The target is a putative transcriptional regulator from Actinomycetes, possibly one domain of the full protein.

Target sequence: MPHRFPGSPEQPLYEIKANLFKALAHPARIRVLEILSANARATAVGEILADTELEPTLLSQHLAVLKRHRVVTAQRVGNAVYYELAHPMISELLVIARTFLADVLGAQRDQWEALERLPPLGRGE

The binder is an antibody Fv, starting from: VH: QVQLQQSGAELMKPGASVKISCKSTGYTFTNYWIEWIKQRPGHGLEWIGEIKLKTGYTNYNEKFKGKATFTADTSSNTAYMQLSSLTFEDSAVYYCARRSVIVPGVILHYWGQGTSVTVSS VL: DIVMTQSPSSLSASLGGRVTITCKASQDVNSYLGWYQHRPGKGPRLLIHYASRLVPGIPSRFSGGGSGRDYSFNISNLEPEDIATYYCLQGRFSATFGGGTKLEIK

Predicted starting complex, target first:
Amino acid sequence: MPHRFPGSPEQPLYEIKANLFKALAHPARIRVLEILSANARATAVGEILADTELEPTLLSQHLAVLKRHRVVTAQRVGNAVYYELAHPMISELLVIARTFLADVLGAQRDQWEALERLPPLGRGE
Amino acid sequence: QVQLQQSGAELMKPGASVKISCKSTGYTFTNYWIEWIKQRPGHGLEWIGEIKLKTGYTNYNEKFKGKATFTADTSSNTAYMQLSSLTFEDSAVYYCARRSVIVPGVILHYWGQGTSVTVSS
Amino acid sequence: DIVMTQSPSSLSASLGGRVTITCKASQDVNSYLGWYQHRPGKGPRLLIHYASRLVPGIPSRFSGGGSGRDYSFNISNLEPEDIATYYCLQGRFSATFGGGTKLEIK
Repeated sequence: MPHRFPGSPEQPLYEIKANLFKALAHPARIRVLEILSANARATAVGEILADTELEPTLLSQHLAVLKRHRVVTAQRVGNAVYYELAHPMISELLVIARTFLADVLGAQRDQWEALERLPPLGRGE
Repeated sequence: QVQLQQSGAELMKPGASVKISCKSTGYTFTNYWIEWIKQRPGHGLEWIGEIKLKTGYTNYNEKFKGKATFTADTSSNTAYMQLSSLTFEDSAVYYCARRSVIVPGVILHYWGQGTSVTVSS
Repeated sequence: DIVMTQSPSSLSASLGGRVTITCKASQDVNSYLGWYQHRPGKGPRLLIHYASRLVPGIPSRFSGGGSGRDYSFNISNLEPEDIATYYCLQGRFSATFGGGTKLEIK
């Protein structure tokens, strides 16, 4: 019998995990998460727009997906809306993915050097 | 070693503008933000705002919108703050500081030496 | 905008003594808070980050704690070099200094 996540009365844990990975499964959403991780604080939508260079409507759609799946949280403070990683372990998940890709792609030197150019990820500690 | 070197003291008249520089050495400039802080004599510290050096994105304390303008020149690793329409209340020591990227929040381990601005008639 | 209410605004204490300074945020700042020392004639110095983590090289007689909206900073075994003004800085959203606490040693 699969374990149930607290506060999720009808879904097995493997379905909850699958929905989490669906929320991450887009390049724009990965870029947003990397920005939030590197900033290591709440980040205004205007900064995310500047960094991603996405259309505002498109960014809004991606942020809504991340928020719906509880990967990020949003809060209005003053005249700005701020986004954060919902938990510092999201940053660690991105680091694990990078480490995995480095190991898998390590035999291809050019790909390894491309991975070395990825922006630094913030630390949640 | 990380250093932030600010421009020298300024003696200004009311209504003028002044531009303070903050030159960085010892680190990759564009990986960071520069924070700007005001310290009036006998008063506490005030956060003026910040600039993200990679993109030029700026975030201002509402109190300083219209007063302070941040720019940066990535070719010279120098951040700038311009103060416009100077008044006697703008007389202060102004600091630049580099925001940490390895700890959460706005954490300021490395500071410039401060730039004194005096506004008098 | 987040308001940081720092208390007390000034303190007088004896050498070897202990003091406590508090900062209360107008909303949750998630421990995104540092404590700073500003001695006369010197620039500000970071003492504590993430509410409770001591910066390398800072004496362990400095400590911090708290969470959410309520944060505290403690100096034990006061020394003459501790004469300074102390500030908290929240950095969860924008950033806001507390009003400062001027410490004198009698």

The site spans a loop from Ala40 to Ala44, helical residues including Asn39, Glu47 and Asp51, and a strand surface bearing Gln75, Val77, Tyr82 and Glu84. Numbering is sequential along each chain, and residues without a heavy-chain or light-chain label belong to the target. Every structure and binding outcome here comes from computation, not experiment. Each mutant is compared with the baseline, the best design so far.

## Heavy-chain W33H

Heavy-chain Trp33, in CDR-H1, rests against Asn39. If the binder carries W33H, it is predicted to bind less strongly. No reliable binding arrangement emerges, perhaps because the smaller, more polar ring fills the space poorly.

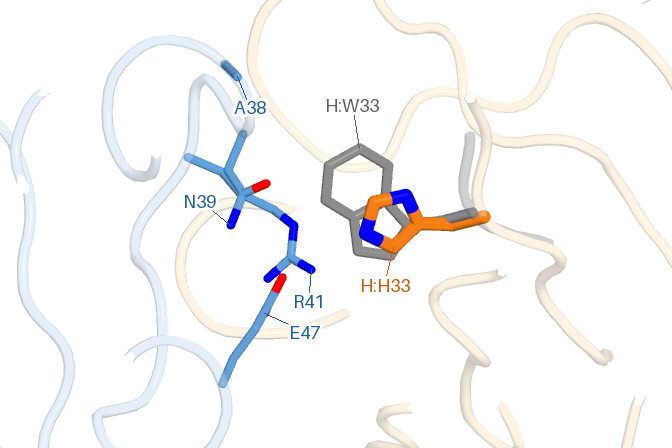
Heavy-chain W33H near Asn39, Arg41 and Glu47, with the old side chain gray, the new one orange and target residues blue. Each close-up shows one of several predicted models, with close polar atoms joined by dashes; the text goes by what most predictions agree on, which may be fewer bonds.

## Heavy-chain I102T

Heavy-chain Ile102, in CDR-H3, only grazes Arg123. With I102T, predicted affinity increases, and this mutant becomes the baseline. The threonine brushes the tail from Gly122 to Glu125, while light-chain Phe93 loses its backbone hydrogen bond to Arg41. A small polar residue may suit this exposed spot, but such faint contacts do not explain the gain.

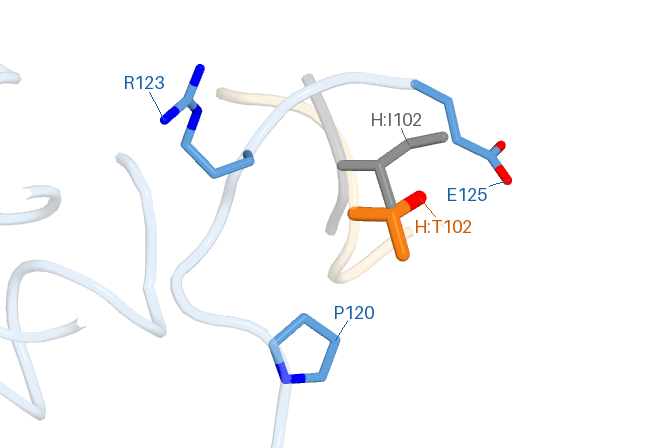
Heavy-chain I102T near Pro120, Arg123 and Glu125.

## Heavy-chain Y57K and V103Y, light-chain G91Q

Heavy-chain Tyr57 lies against Gly46, Glu47 and Ala50. Heavy-chain Val103 skims Ala40, and light-chain Gly91 skims Arg41. Set against the baseline, the triple mutant is a far weaker binder in the model. Its placement is uncertain. Losing the ring on the helix or crowding the loop could be responsible, but the substitutions cannot be separated.

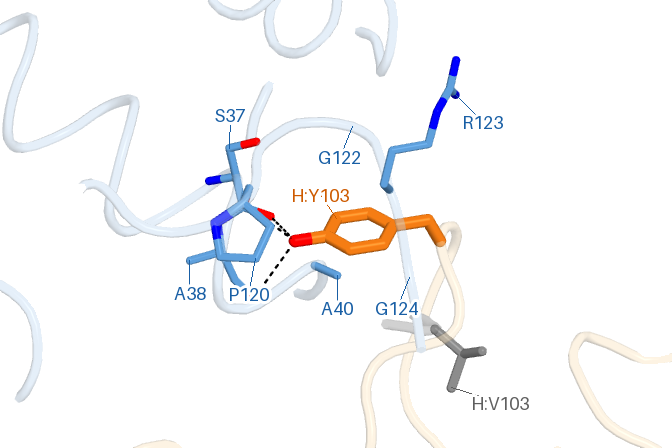
Heavy-chain V103Y near Ala38, Ala40 and Arg123.

## Heavy-chain W33H on the I102T background

Heavy-chain Trp33 still sits against Asn39 in this baseline. With W33H in place, computed binding falls steeply. Again the complex is poorly defined, which supports a need for the larger ring.

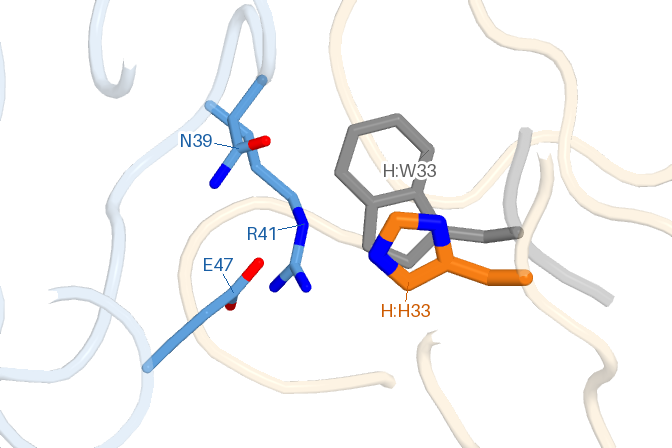
Heavy-chain W33H beside Asn39, Arg41 and Glu47.

## Heavy-chain N31S

Heavy-chain Asn31, in CDR-H1, makes no consistent contact with the target. With N31S, the binder appears in the model to bind about as tightly. Serine also stays clear, so the exchange probably matters little, and the baseline stands.

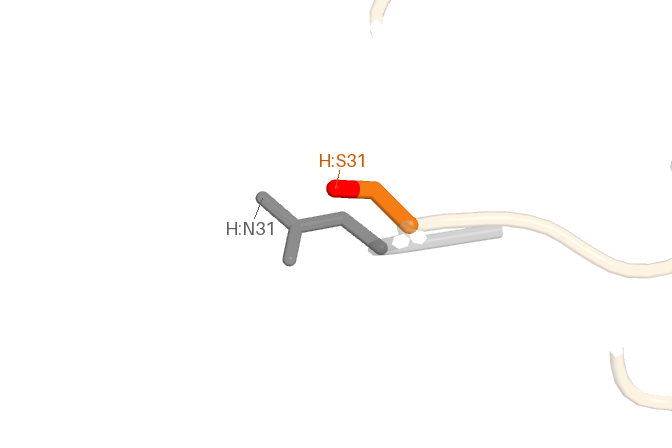
Heavy-chain N31S, with no target residue close enough to draw.

## Heavy-chain R99K

Heavy-chain Arg99, in CDR-H3, hydrogen-bonds to the Asn39 backbone and lies against Arg41 despite their like charges. R99K is predicted to neither help nor hurt much, and is not kept. Lysine stays against Arg41 but drops the hydrogen bond. Heavy-chain Trp33 shifts from Asn39 to Glu47, and heavy-chain Lys52 loses its bond to Asn39, suggesting that these hydrogen bonds are dispensable.

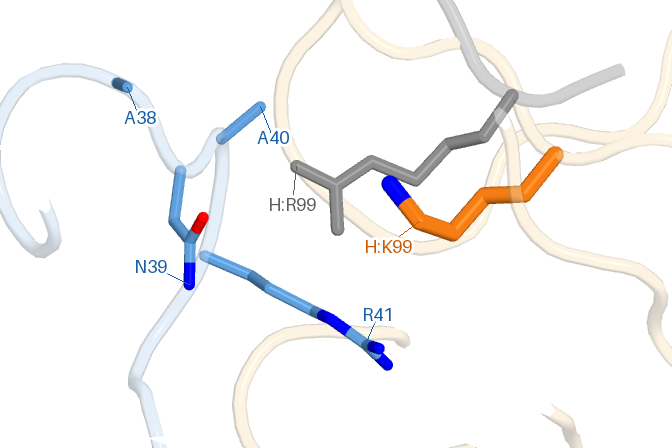
Heavy-chain R99K near Asn39, Ala40 and Arg41.

## Heavy-chain V103P

Heavy-chain Val103, in CDR-H3, has only glancing contact with Ala40. Given V103P, the binder is expected to bind more strongly, and the substitution joins the baseline. Proline makes no lasting target contact. It might favor a useful loop shape, though the contacts offer no explanation.

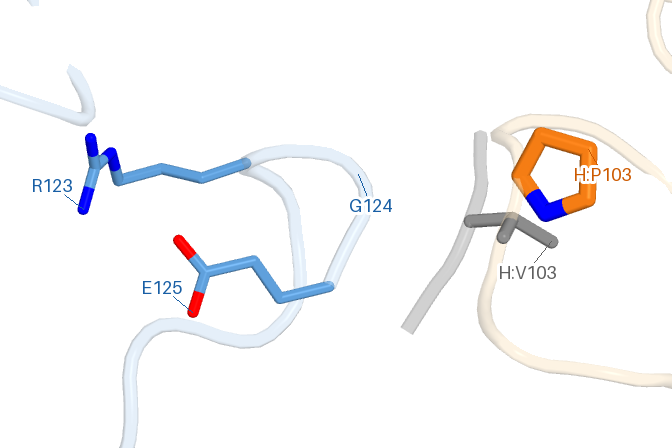
Heavy-chain V103P near Arg123, Gly124 and Glu125.

## Light-chain F93S

Light-chain Phe93, in CDR-L3, nestles among Ala42, Gln75, Val77 and Tyr82. In the event of F93S, predicted affinity decreases sharply. The model finds no dependable fit, probably because serine leaves this largely nonpolar patch uncovered.

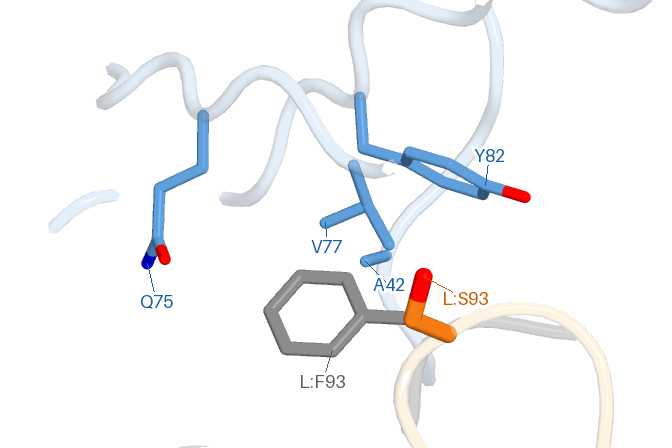
Light-chain F93S, laid onto the earlier design's pose, with Ala42, Gln75, Val77 and Tyr82.

## Light-chain F93I

F93I replaces the same ring, on Ala42, Gln75, Val77 and Tyr82, with a branched hydrophobic side chain. This mutant is a much weaker predicted binder than the baseline. It too lacks a well-defined complex. Hydrophobicity alone seems insufficient, and the ring's reach and flat shape probably matter.

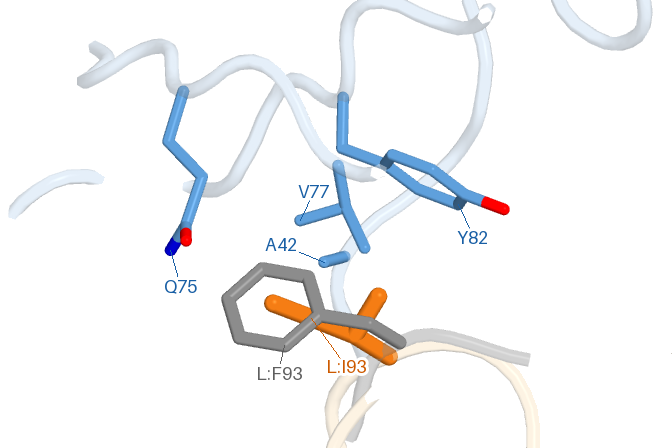
Light-chain F93I among Ala42, Gln75, Val77 and Tyr82.

## Heavy-chain K52R

Heavy-chain Lys52, in CDR-H2, forms salt bridges with Glu47 and Asp51 and hydrogen-bonds to Asn39. With K52R in place, modelled binding drops a long way. Arginine merely brushes Asn39 and Glu47, and the salt bridges disappear. The charge is unchanged, so its bulkier tip likely fits badly between the acids.

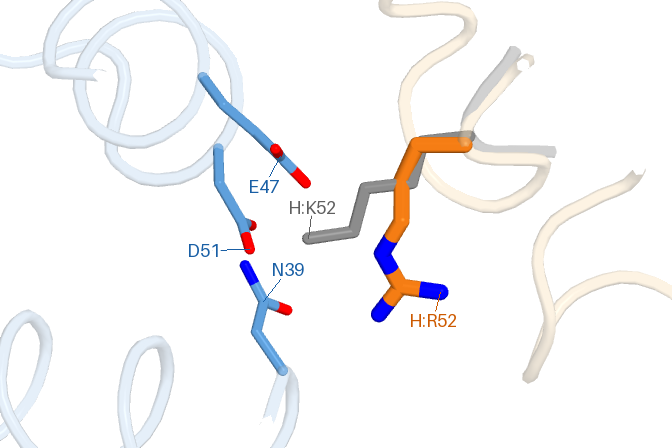
Heavy-chain K52R near Asn39, Glu47 and Asp51.

## Heavy-chain V106P

Heavy-chain Val106, in CDR-H3, leans on Arg41. With V106P, the binder appears to bind less tightly in the prediction. Proline loses that contact, and others rearrange: heavy-chain Trp33 moves from Asn39 to Glu47, and heavy-chain Tyr57 leaves Ala50. The cost plausibly comes from less cover for Arg41 or an altered loop backbone.

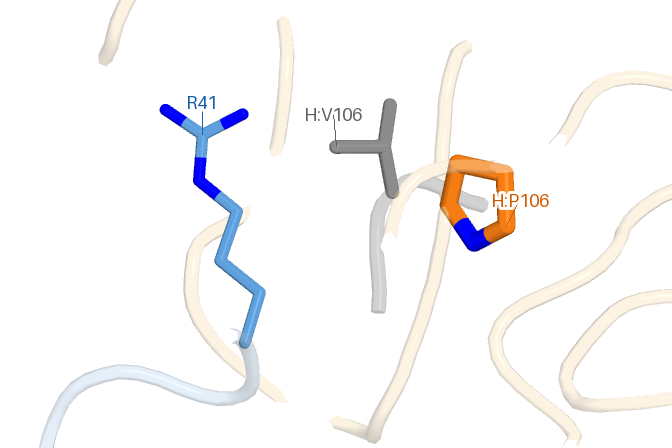
Heavy-chain V106P beside Arg41.

## Heavy-chain W33I, R99L and I107A

Heavy-chain Trp33 touches Asn39, heavy-chain Arg99 engages Asn39 and Arg41, and heavy-chain Ile107 has no regular target contact. Together, the substitutions are computed to hurt binding badly. The binder shifts, with the new isoleucine and leucine both against Asn39. Salt bridges form from heavy-chain Glu35 to Arg41 and heavy-chain Lys54 to Asp51, but packing on Arg41, Ala50 and Val77 is reduced. New charge pairs apparently cannot replace the original fit, though no single substitution can be blamed.

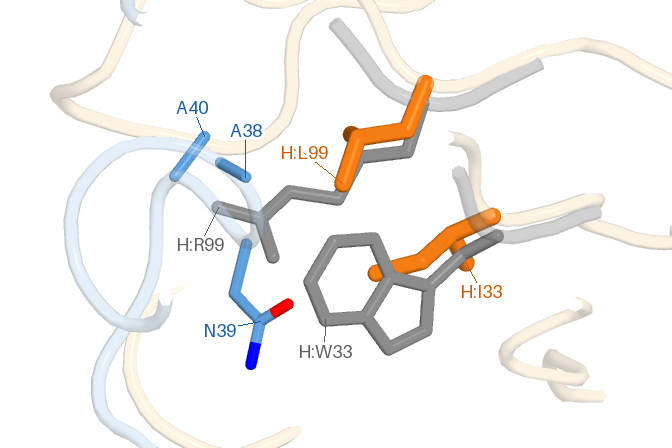
Heavy-chain R99L and W33I near Ala38, Asn39 and Ala40, with the old binder laid onto the new pose.

## Heavy-chain T102N, light-chain F93L and S94W

In this baseline, heavy-chain Thr102 has no persistent target contact. Light-chain Phe93 covers the patch around Val77, and light-chain Ser94 hydrogen-bonds to Tyr82. If all three are substituted, the binder is predicted to bind far less strongly. No trustworthy placement results. This agrees with the earlier losses of the phenylalanine, although the bulky tryptophan or the asparagine may contribute.

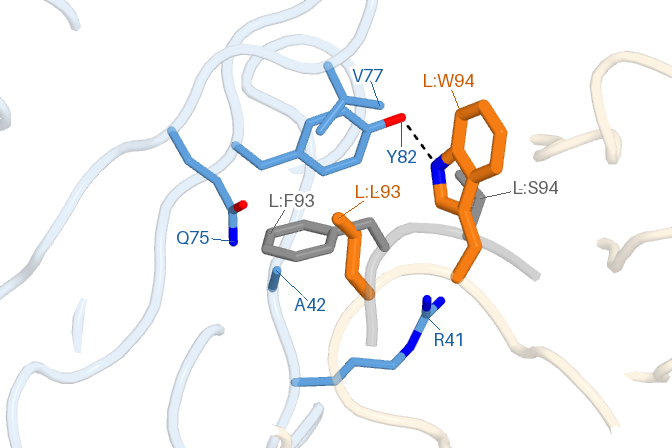
Light-chain F93L and S94W near Arg41, Ala42, Val77 and Tyr82.

## Heavy-chain N59Y and P103D, light-chain N30K

Heavy-chain Asn59 in CDR-H2, heavy-chain Pro103 and light-chain Asn30 in CDR-L1 all lack stable target contacts. With these substitutions, predicted affinity increases, and all three enter the baseline.

Heavy-chain Tyr59 packs against Ala44, Glu47 and Tyr82 and hydrogen-bonds to Glu47 and the Ala44 backbone. Light-chain Lys30 forms a salt bridge with Glu84, while heavy-chain Asp103 stays off the target. Light-chain Gln27 gains a hydrogen bond to Gln75, and heavy-chain Lys52 loses its bond to Asn39. The wider interface probably explains the gain, but no substitution is tested alone.

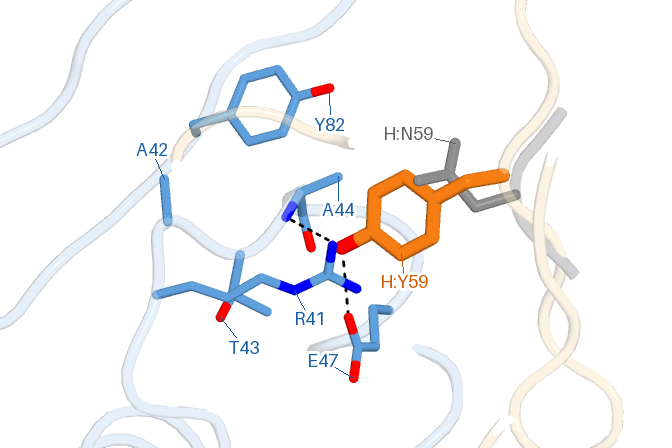
Heavy-chain N59Y near Ala44, Glu47 and Tyr82.

## Light-chain S94G

Light-chain Ser94, in CDR-L3, hydrogen-bonds to Tyr82. Against the baseline, the S94G mutant is a weaker binder by prediction. Glycine only skims Arg41 and Tyr82. Heavy-chain Tyr59 picks up a hydrogen bond to Tyr82 but leaves Ala44, and heavy-chain Thr55 leaves Asp51. The serine hydroxyl may therefore help position its neighbors.

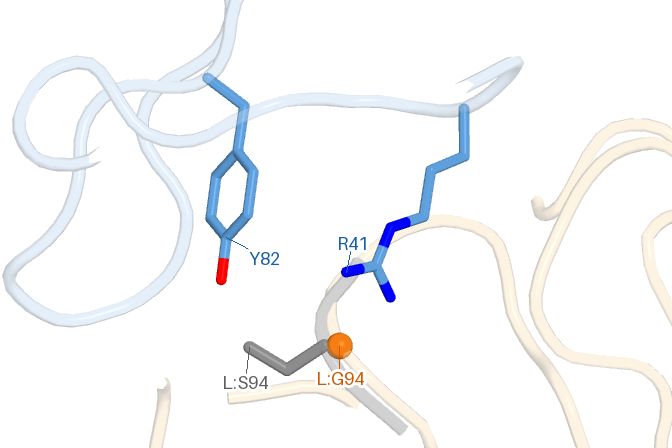
Light-chain S94G near Arg41 and Tyr82.

## Heavy-chain Y57R, light-chain Y32E and R53T

Heavy-chain Tyr57 covers Gly46, Glu47 and Ala50, light-chain Tyr32 lies against Arg41, and light-chain Arg53 makes no steady contact. With all three substitutions in place, computed binding falls heavily. The binder moves, and heavy-chain Tyr59 loses Ala44. The new arginine only grazes Glu47, the glutamate does not engage Arg41, and the threonine skims the target's Thr99. Complementary charges seem a poor trade for aromatic packing, though the individual effects are unknown.

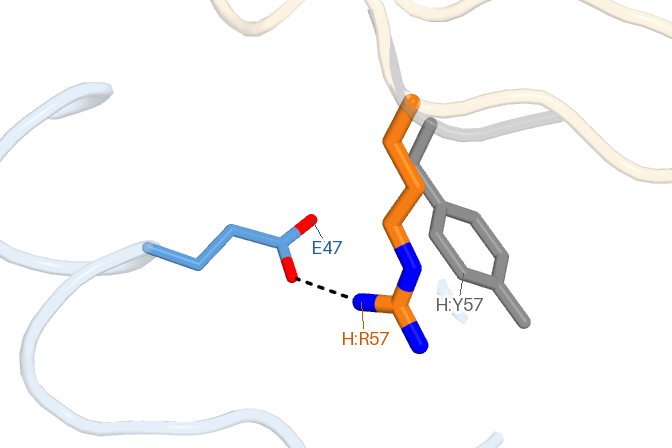
Heavy-chain Y57R near Glu47, with the old binder laid onto the new pose.

## What the target wants

The best design carries heavy-chain N59Y, I102T and V103D (by way of proline), plus light-chain N30K. It is predicted to bind far better than the starting design, with moderate confidence in the modelled interface.

Final sequence: VH: QVQLQQSGAELMKPGASVKISCKSTGYTFTNYWIEWIKQRPGHGLEWIGEIKLKTGYTYYNEKFKGKATFTADTSSNTAYMQLSSLTFEDSAVYYCARRSVTDPGVILHYWGQGTSVTVSS VL: DIVMTQSPSSLSASLGGRVTITCKASQDVKSYLGWYQHRPGKGPRLLIHYASRLVPGIPSRFSGGGSGRDYSFNISNLEPEDIATYYCLQGRFSATFGGGTKLEIK

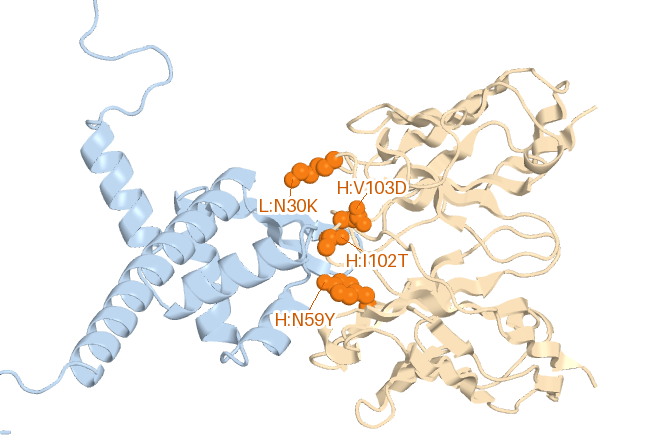
The final complex, with the target pale blue, the binder pale orange and side chains that differ from the start as orange spheres.

The predictions favor aromatic cover: phenylalanine at light-chain 93 on the patch around Val77, tryptophan at heavy-chain 33 and, on evidence from combined substitutions, tyrosines at heavy-chain 57 and 59 along the helix and loop. Arg41 sits in a cradle that includes a salt bridge from heavy-chain Glu50 and packing from heavy-chain Val106 and light-chain Tyr32.

They also favor lysine at heavy-chain 52 for Glu47 and Asp51, and serine at light-chain 94 for Tyr82. Light-chain Lys30 and Arg92 pair with Glu84 in the best design. Heavy-chain 31 tolerates serine and 99 tolerates lysine, while 102 and 103 offer gains without firm target contacts.

The changes to avoid, by these predictions, are shrinking the aromatic side chains or trading them for charges, and placing arginine at heavy-chain 52, proline at heavy-chain 106 or glycine at light-chain 94.